Biochemist: The target is the gammaproteobacterial UPF0102 protein EDC28_101475: MLFRLFPSKTAKGRHFEQDAERWLIKQGLSAVARNVRYRGGELDLVMRDGPLWVFVEVKYRQQQGFGGAHHAISQAQQQRLWQSARRYLAQQGLNEWDCQCRFDVMIYQGNQAPLWIKGAFDA

The starting binder is a nanobody: EVQLVESGGGLVQPGGSLTLSCAASGFTRSDYMMAWYRQAPGKKRELVAFIMSPGLKQYMDSVKGRFTISRDNAKNSVYLQMNSLRAEDTAVYYCAAKRMTSIGQSWGQGTLVTVSS

Predicted starting complex, target first:
């Protein structure tokens, strides 16, 4: 039987997304969707926390980083994520003014426990 | 709570320019969406432009390249620079603010923009 010598980066990225989803469910969130793609953007995880829509970006870092790494979503990426969230909500028959929503980041770094940053668009 | 006061509306000829201002009070600015909407007679209110803290912007397609939204954090104000105005831009313009995590938004009373020869 042939073994894979090592996983691909795509397979490793999907592993972290699935792990983040399960971890967040343990924190009381409900899973709604994964890997939602639109022109110009993608949503890694769509979750609910009661009435709150929670859009989660999952990041993996192999190297240790100190000093400010928790806010590693550029303004351009924030705009793309927001546009994707608007499209997703419109698909559900909703608009952004009638919803409570938040953008979070889950960071996996080495073998450490994941770091959950709530409201990662807040400066 | 949040209070929004628009100013700068008026009568302007086609091709002209106008700057709308919205002075905001009663909130912290770190997680607020700020937007301009407009409503023409007989039409539904529509989003024109928005700006998020920290300064993310979006425009409706028909105003891209003509309108610019901006924010002055020191004055707690948001602006809409409107250039190359057209008759179809005639509307009451409303400033709006909302925290991303909140249901509902605050609205100003509106300022009328008339584009007419």

Where does it sit?

Structural biologist: Numbering each chain sequentially, without an antibody scheme, binder Met33, Ala35, Tyr37, Ala96, Lys98 and Gln105 surround the target's helical Trp97. CDR2 lies against the target helix bearing Gln75 and Trp82, while CDR3 pairs with the target strand at Cys101. All structures and binding outcomes here are computed, and none has been checked by experiment.

Biochemist: I'll call the best design so far the template. True or false: with M100L, the binder no longer binds as well as the template.

Structural biologist: False; predicted binding is about the same. In CDR3, leucine keeps the backbone hydrogen bond to target Cys101 and trades packing on target Phe103 and Phe121 for Trp82. One hydrophobic contact may compensate for another. The template keeps methionine.

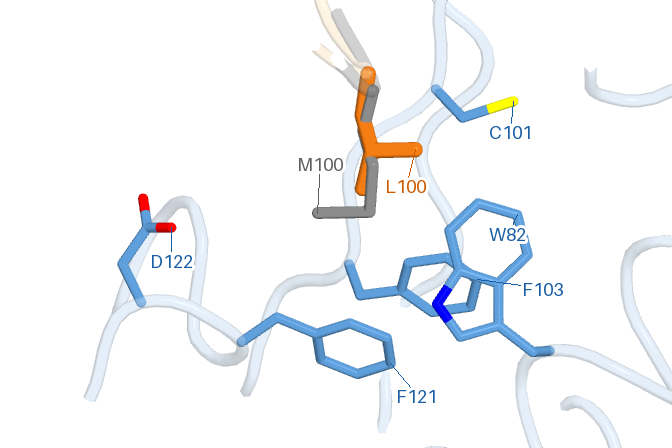
M100L, with the old side chain gray, the new one orange, and target Trp82, Cys101, Phe103 and Phe121 blue. The close-ups each come from a single predicted structure, whose polar contacts are dashed; the description keeps to bonds found in a majority of the models.

Biochemist: Is M33I+Q105S a gain or a loss, in your view?

Structural biologist: A predicted loss. Binder Met33 in CDR1 and Gln105 in CDR3 both rest on target Trp97, with Met33 also reaching target Trp82. Shorter side chains may cover these rings poorly, but the variant cannot be placed reliably.

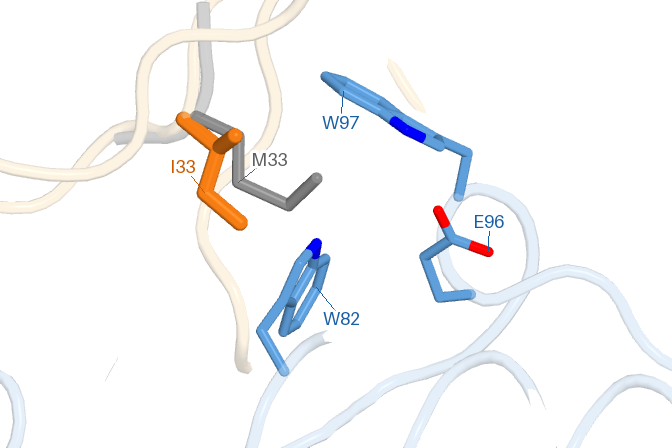
M33I beside target Trp82, Glu96 and Trp97.

Biochemist: Does P54S+K98Y leave binding unchanged?

Structural biologist: No, predicted binding goes down. Binder Pro54 makes a backbone hydrogen bond to target Gln75, and binder Lys98 bonds to the target backbone at Glu96 and Cys99. Tyrosine probably cannot reproduce lysine's bridge, though the new arrangement is uncertain.

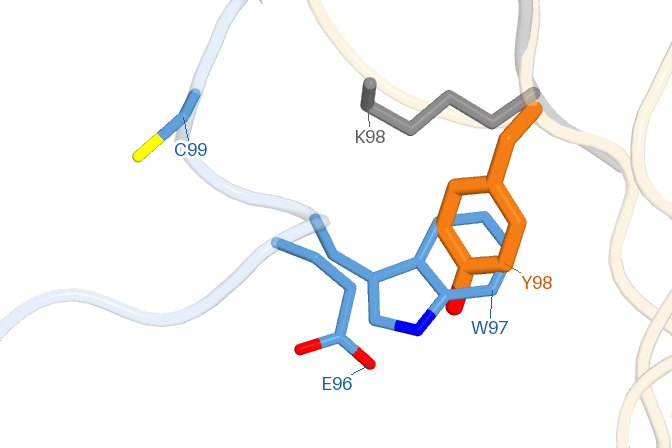
K98Y overlaid on the earlier pose, with target Glu96, Trp97 and Cys99.

Biochemist: Characterise the binding outcome of S53E.

Structural biologist: Impaired, by prediction. Ser53 in CDR2 only grazes target Phe121. A larger, charged glutamate may be hard to accommodate there, but without a dependable pose the cause stays open.

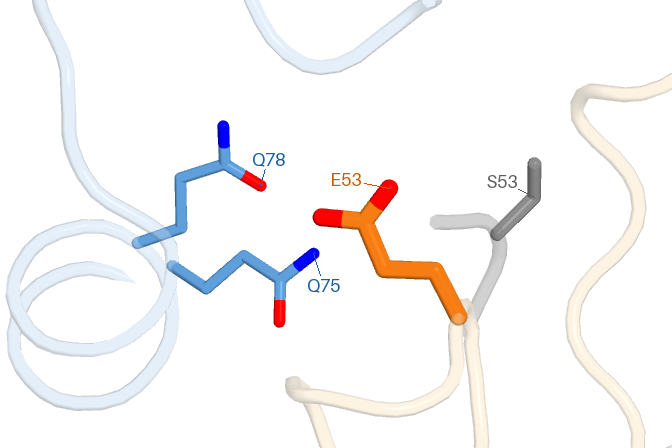
S53E overlaid on the earlier pose, with target Gln75 and Gln78.

Biochemist: True or false: L56Q+T101Y binds less well than the template.

Structural biologist: True, in the model. Binder Leu56 lies along target Gln75, Gln78 and Gln79, while binder Thr101 fits against target Leu52 and Arg102. Added polarity at the first site or bulk at the second could hurt; the new contacts are unresolved.

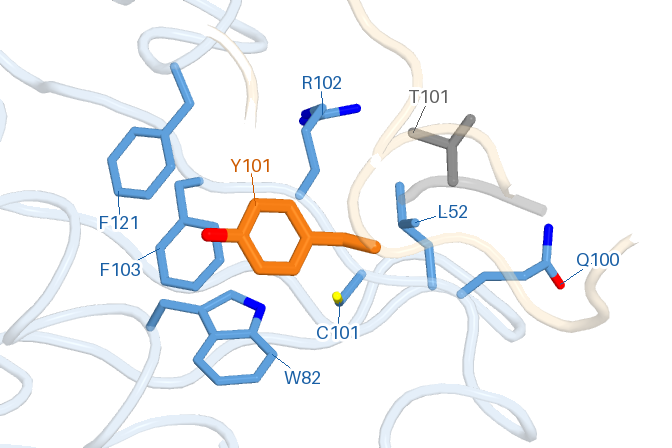
T101Y overlaid on the earlier pose, with target Leu52, Gln100 and Arg102.

Biochemist: Would you call I103W+G104R a gain or a loss?

Structural biologist: A loss, the prediction suggests. In CDR3, Ile103 leans on target Gln100 and Gly104 skims target Trp97. The larger replacements may crowd the interface or reshape the loop, and no trustworthy placement emerges.

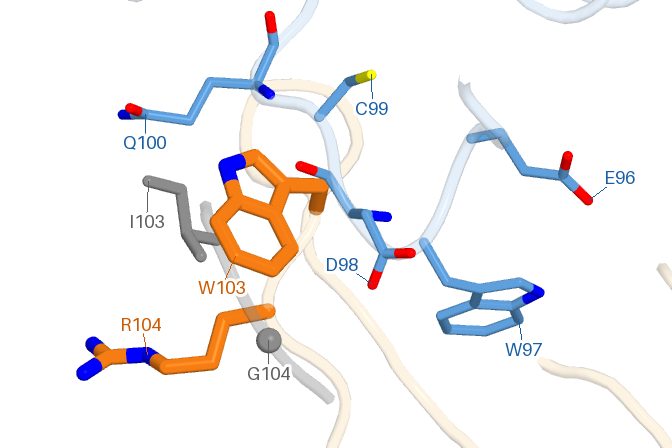
I103W+G104R overlaid on the earlier pose, with target Trp97, Asp98 and Gln100.

Biochemist: Does T101S+S102G leave binding unchanged?

Structural biologist: No, computed binding falls. Binder Thr101 loses a methyl group beside target Leu52 and Arg102, and binder Ser102, lightly touching target Cys99 and Gln100, becomes flexible glycine. Reduced packing or a looser loop is plausible, though the pose is uncertain.

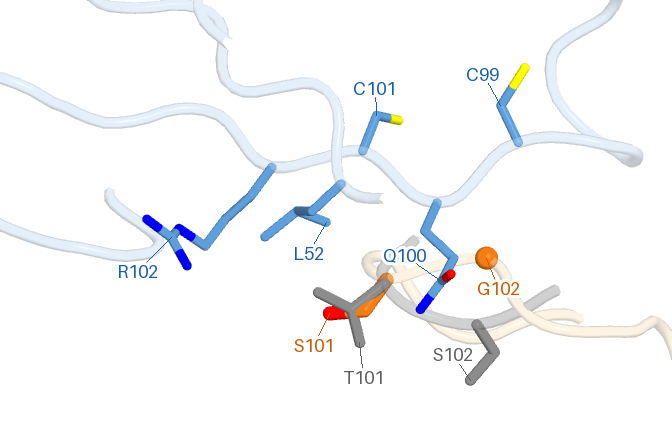
T101S+S102G overlaid on the earlier pose, with target Leu52, Cys99, Gln100 and Arg102.

Biochemist: Characterise the outcome of A96W+T101M.

Structural biologist: Impaired binding is predicted. Binder Ala96 sits directly against target Trp97, where another indole may not fit, and methionine replaces the compact threonine beside target Arg102. Neither can be singled out, and the variant has no reliable placement.

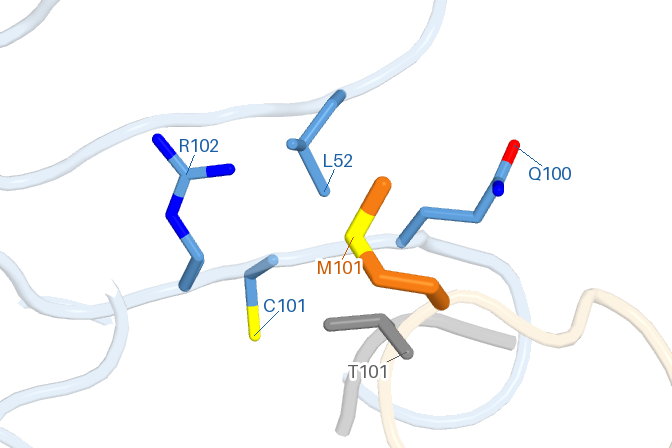
T101M overlaid on the earlier pose, with target Leu52, Gln100 and Arg102.

Biochemist: True or false: with F50G, binding falls short of the template's.

Structural biologist: False; it is modelled as about equal. This CDR2 position loses its packing on target Trp82, and target Trp97 loses its hydrogen bond with binder Tyr37 and its contact with binder Ala96. The contacts don't explain that tolerance. The starting design remains the template.

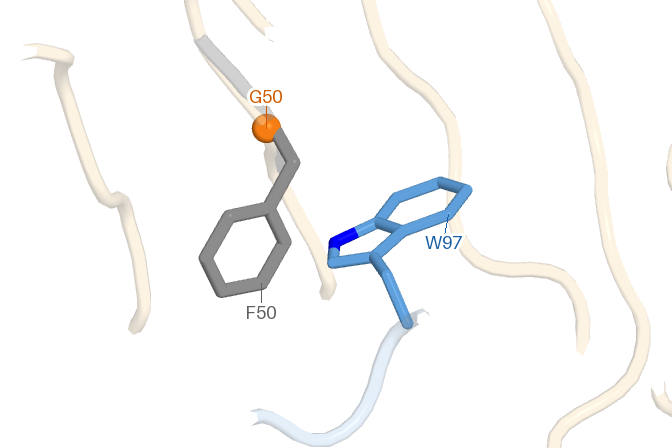
F50G near target Trp97, with the old binder overlaid on the new pose.

Biochemist: Is F50Y a gain or a loss?

Structural biologist: A predicted gain, making it the template. The ring moves from target Trp82 to Glu96 and Trp97, and hydrogen-bonds to that glutamate, presumably through its new hydroxyl. Binder Arg29 also gains a salt bridge to target Asp122, and framework Leu47 meets target Trp97, so the benefit may be distributed.

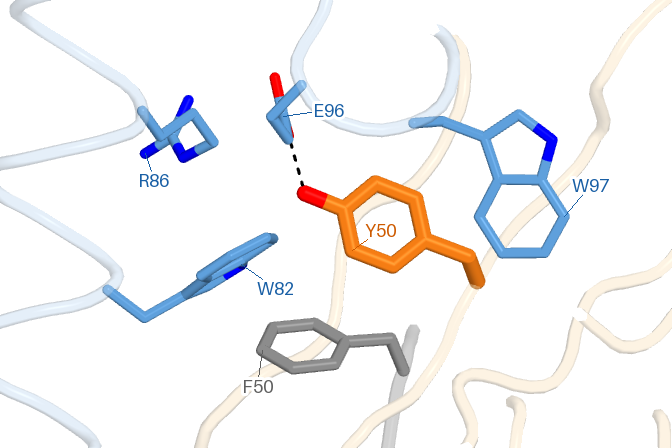
F50Y among target Trp82, Arg86, Glu96 and Trp97.

Biochemist: Does Y50I leave binding unchanged?

Structural biologist: No, modelled binding drops. Isoleucine still touches target Trp97 but gives up Glu96. The binder shifts, making contacts elsewhere while losing those just gained by its Arg29 and Leu47. Since glycine is tolerated in the starting design, the shift may matter more than simply losing a ring.

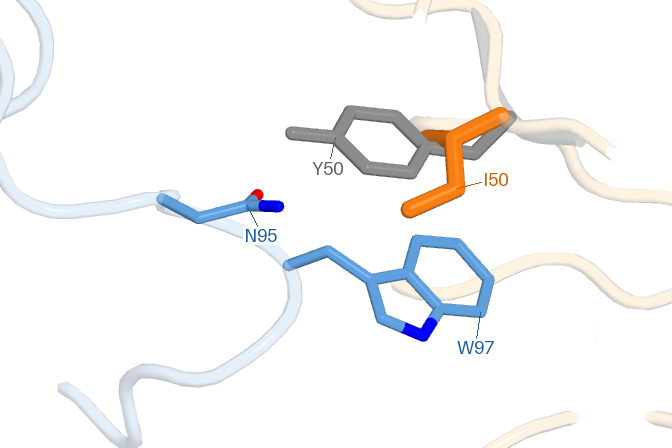
Y50I near target Asn95 and Trp97, with the old binder overlaid on the new pose.

Biochemist: Characterise the outcome of D31N+P54K.

Structural biologist: Improved binding is predicted, and both mutations carry forward. Binder Pro54 has no persistent contact in the Tyr50 template, whereas Lys54 hydrogen-bonds to target Gln78 and, through backbone, Gln75. Binder Asn31 removes a negative charge near target Asp122. Binder Tyr50 gains target Trp82, although the binder's Arg29 salt bridge disappears. This trial cannot separate the two mutations.

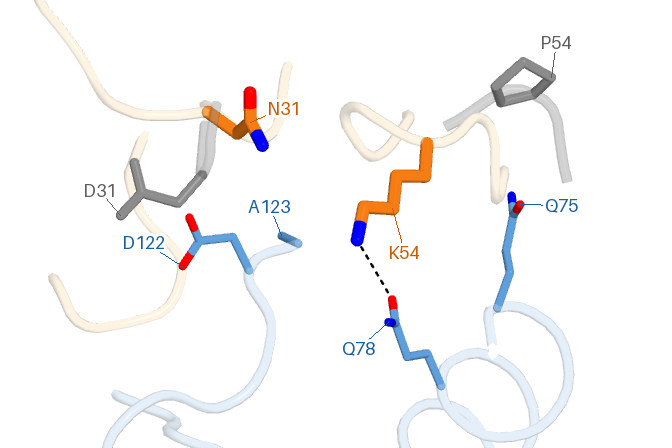
D31N+P54K near target Gln75, Gln78, Asp122 and Ala123, with the old binder overlaid on the new pose.

Biochemist: True or false: M33F+K54Y binds less well than the template.

Structural biologist: True, as predicted. Binder Phe33 keeps target Trp82 and Trp97 but loses Ala123. Binder Tyr54 replaces lysine's hydrogen bonds with packing and a bond to the backbone of target Phe121. Binder Met52 and Ser53 also lose contacts with target Ala123, suggesting that the added rings disturb the fit at the target's C-terminus.

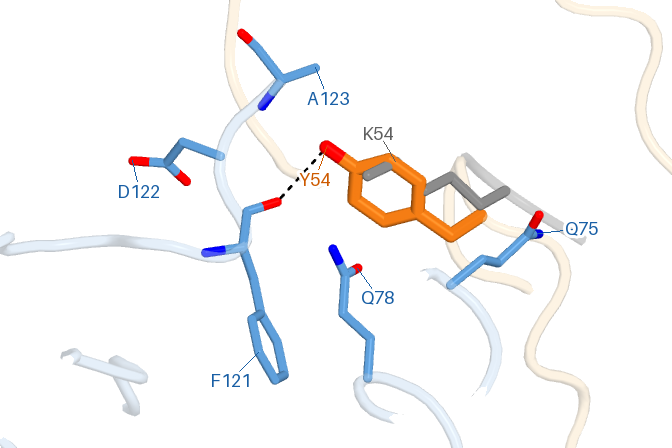
K54Y among target Gln75, Gln78, Phe121 and Ala123.

Biochemist: In your view, is Y50F a gain or a loss?

Structural biologist: A computed gain, and it becomes the template. Phenylalanine gives up hydrogen bonds to target Trp82 and Glu96 and lies against Asn95, Glu96 and Trp97. Binder Met33 and Met52 now reach target Glu96, and binder Lys54 meets target Asp122. The earlier preference for tyrosine reverses, apparently because D31N+P54K changes how the surrounding interface settles.

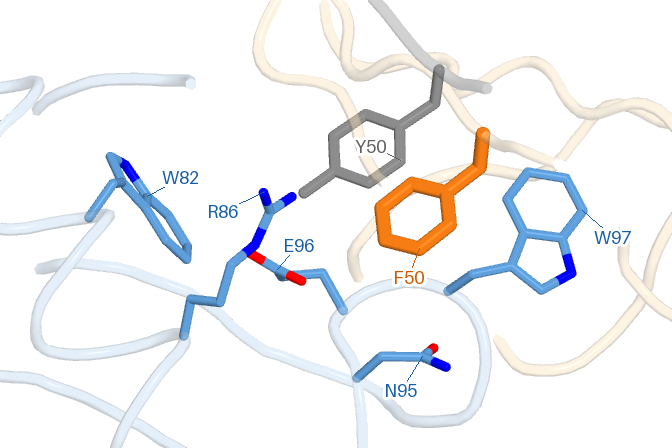
Y50F among target Trp82, Asn95, Glu96 and Trp97.

Biochemist: Does N31D+Q58A leave binding unchanged?

Structural biologist: No, predicted binding goes up, and both enter the template. Binder residue 31 only brushes target Asp122 either way, while alanine in CDR2 gives up most of glutamine's contact with target Arg86. A smaller side chain might ease the fit, but the contacts offer no clear explanation.

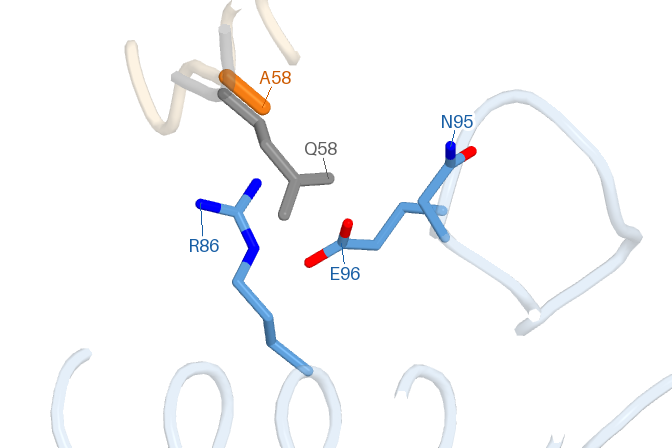
Q58A near target Arg86, Asn95 and Glu96.

Biochemist: Characterise the outcome of A96V+M100V.

Structural biologist: Greatly impaired, by prediction. Binder Val96 still meets target Trp97, and Val100 retains target Trp82 and the backbone bond to Cys101. However, binder Leu56 leaves target Ala123 for Trp82 and Gln83, and binder Thr101 loses target Leu52. Branching close to the backbone may alter how CDR3 seats, with effects reaching CDR2.

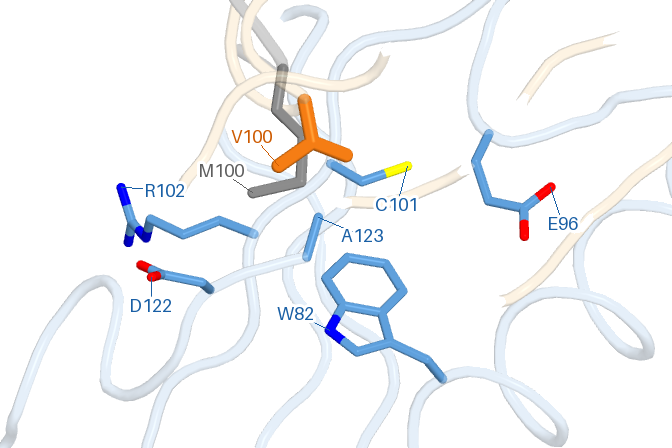
M100V among target Trp82, Cys101 and Ala123.

Biochemist: True or false: with M52K, the binder no longer matches the template.

Structural biologist: False; expected binding is about the same, so methionine stays. In CDR2, lysine preserves packing on target Glu96 and Ala123 and adds salt bridges to target Glu96 and Asp122. The cost of stripping water from those charges may cancel their attraction.

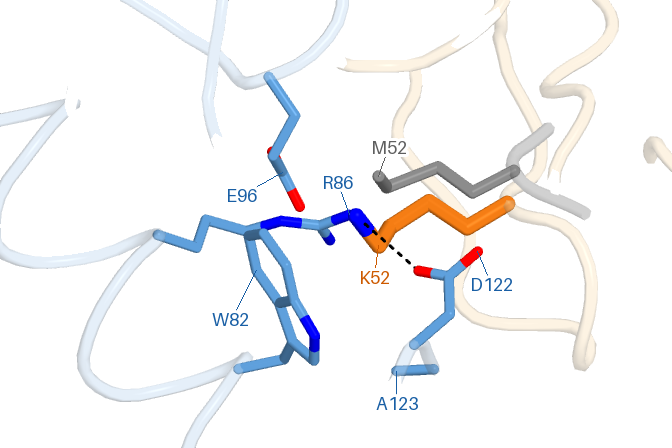
M52K among target Trp82, Glu96, Asp122 and Ala123.

Biochemist: Is L56I+K98W a gain or a loss?

Structural biologist: A large predicted loss. Binder Leu56 contacts target Arg86 and pairs backbones with Ala123, while binder Lys98 now bonds to the target backbone at Trp97 and Cys99. Tryptophan lacks lysine's flexible, charged tip, and isoleucine branches differently from leucine. Either could matter, with no credible pose to decide.

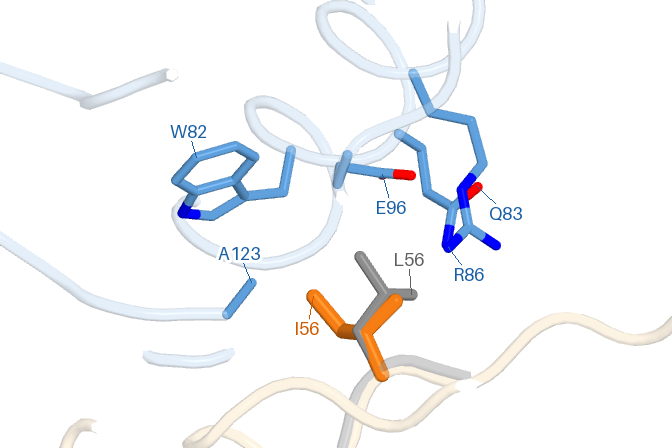
L56I overlaid on the earlier pose, with target Trp82, Arg86 and Ala123.

Biochemist: Does M33D+G55S leave binding unchanged?

Structural biologist: No, predicted binding falls sharply. Binder Met33 nestles against target Glu96 and Trp97, where aspartate would probably sacrifice packing and introduce repulsion. Replacing binder Gly55, just touching target Ala123, may also constrain CDR2. The variant's own contacts are uncertain.

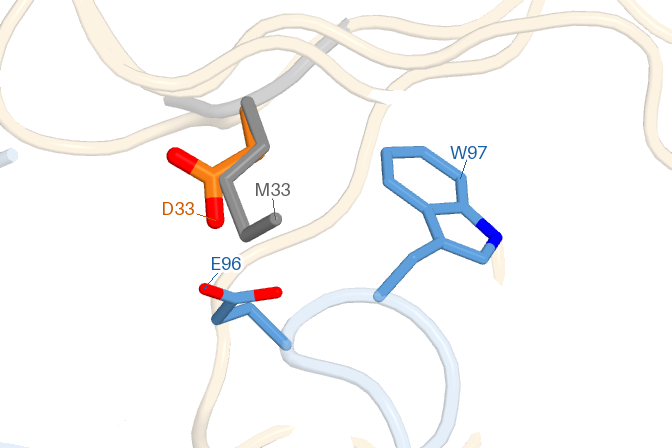
M33D overlaid on the earlier pose, with target Glu96 and Trp97.

Biochemist: Which design ranks best overall?

Structural biologist: The template that follows N31D+Q58A: EVQLVESGGGLVQPGGSLTLSCAASGFTRSDYMMAWYRQAPGKKRELVAFIMSKGLKAYMDSVKGRFTISRDNAKNSVYLQMNSLRAEDTAVYYCAAKRMTSIGQSWGQGTLVTVSS

Its predicted binding is far better than the start's, with a confidently modelled interface. Because binder positions 31 and 50 return to their starting residues, it differs only by P54K+Q58A.

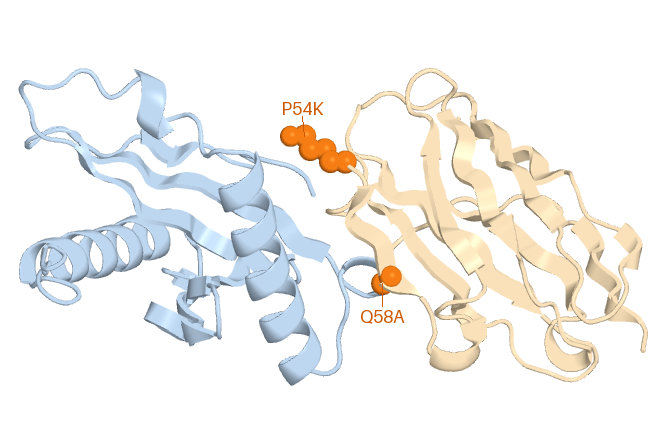
The final complex, with the target pale blue, the binder pale orange, and the P54K+Q58A side chains as orange spheres.

Biochemist: What does this target want from a binder?

Structural biologist: The predictions favor a pocket around target Trp97, built from the binder's small Ala35 and Ala96, hydrophobic Met33, Leu47 and Phe50, and hydrogen-bonding Tyr37 and Lys98, with Gln105 alongside. Whether position 50 prefers phenylalanine or tyrosine depends on the rest of the binder.

Along the target strand, they favor backbone pairing with Cys101, methionine at binder position 100, where leucine is comparable in the starting design, and threonine at 101. In CDR2, they favor Lys54 together with a small Ala58, and Leu56 between target Arg86 and Ala123. Binder position 52 accepts a long methionine or lysine, with no clear reward for salt bridges.

They disfavor glutamate at binder position 53 and isoleucine at 50. Less certainly, because those mutations come in pairs, they also argue against acid at 33, aromatics at 98, and extra bulk or branching at 96 and 100.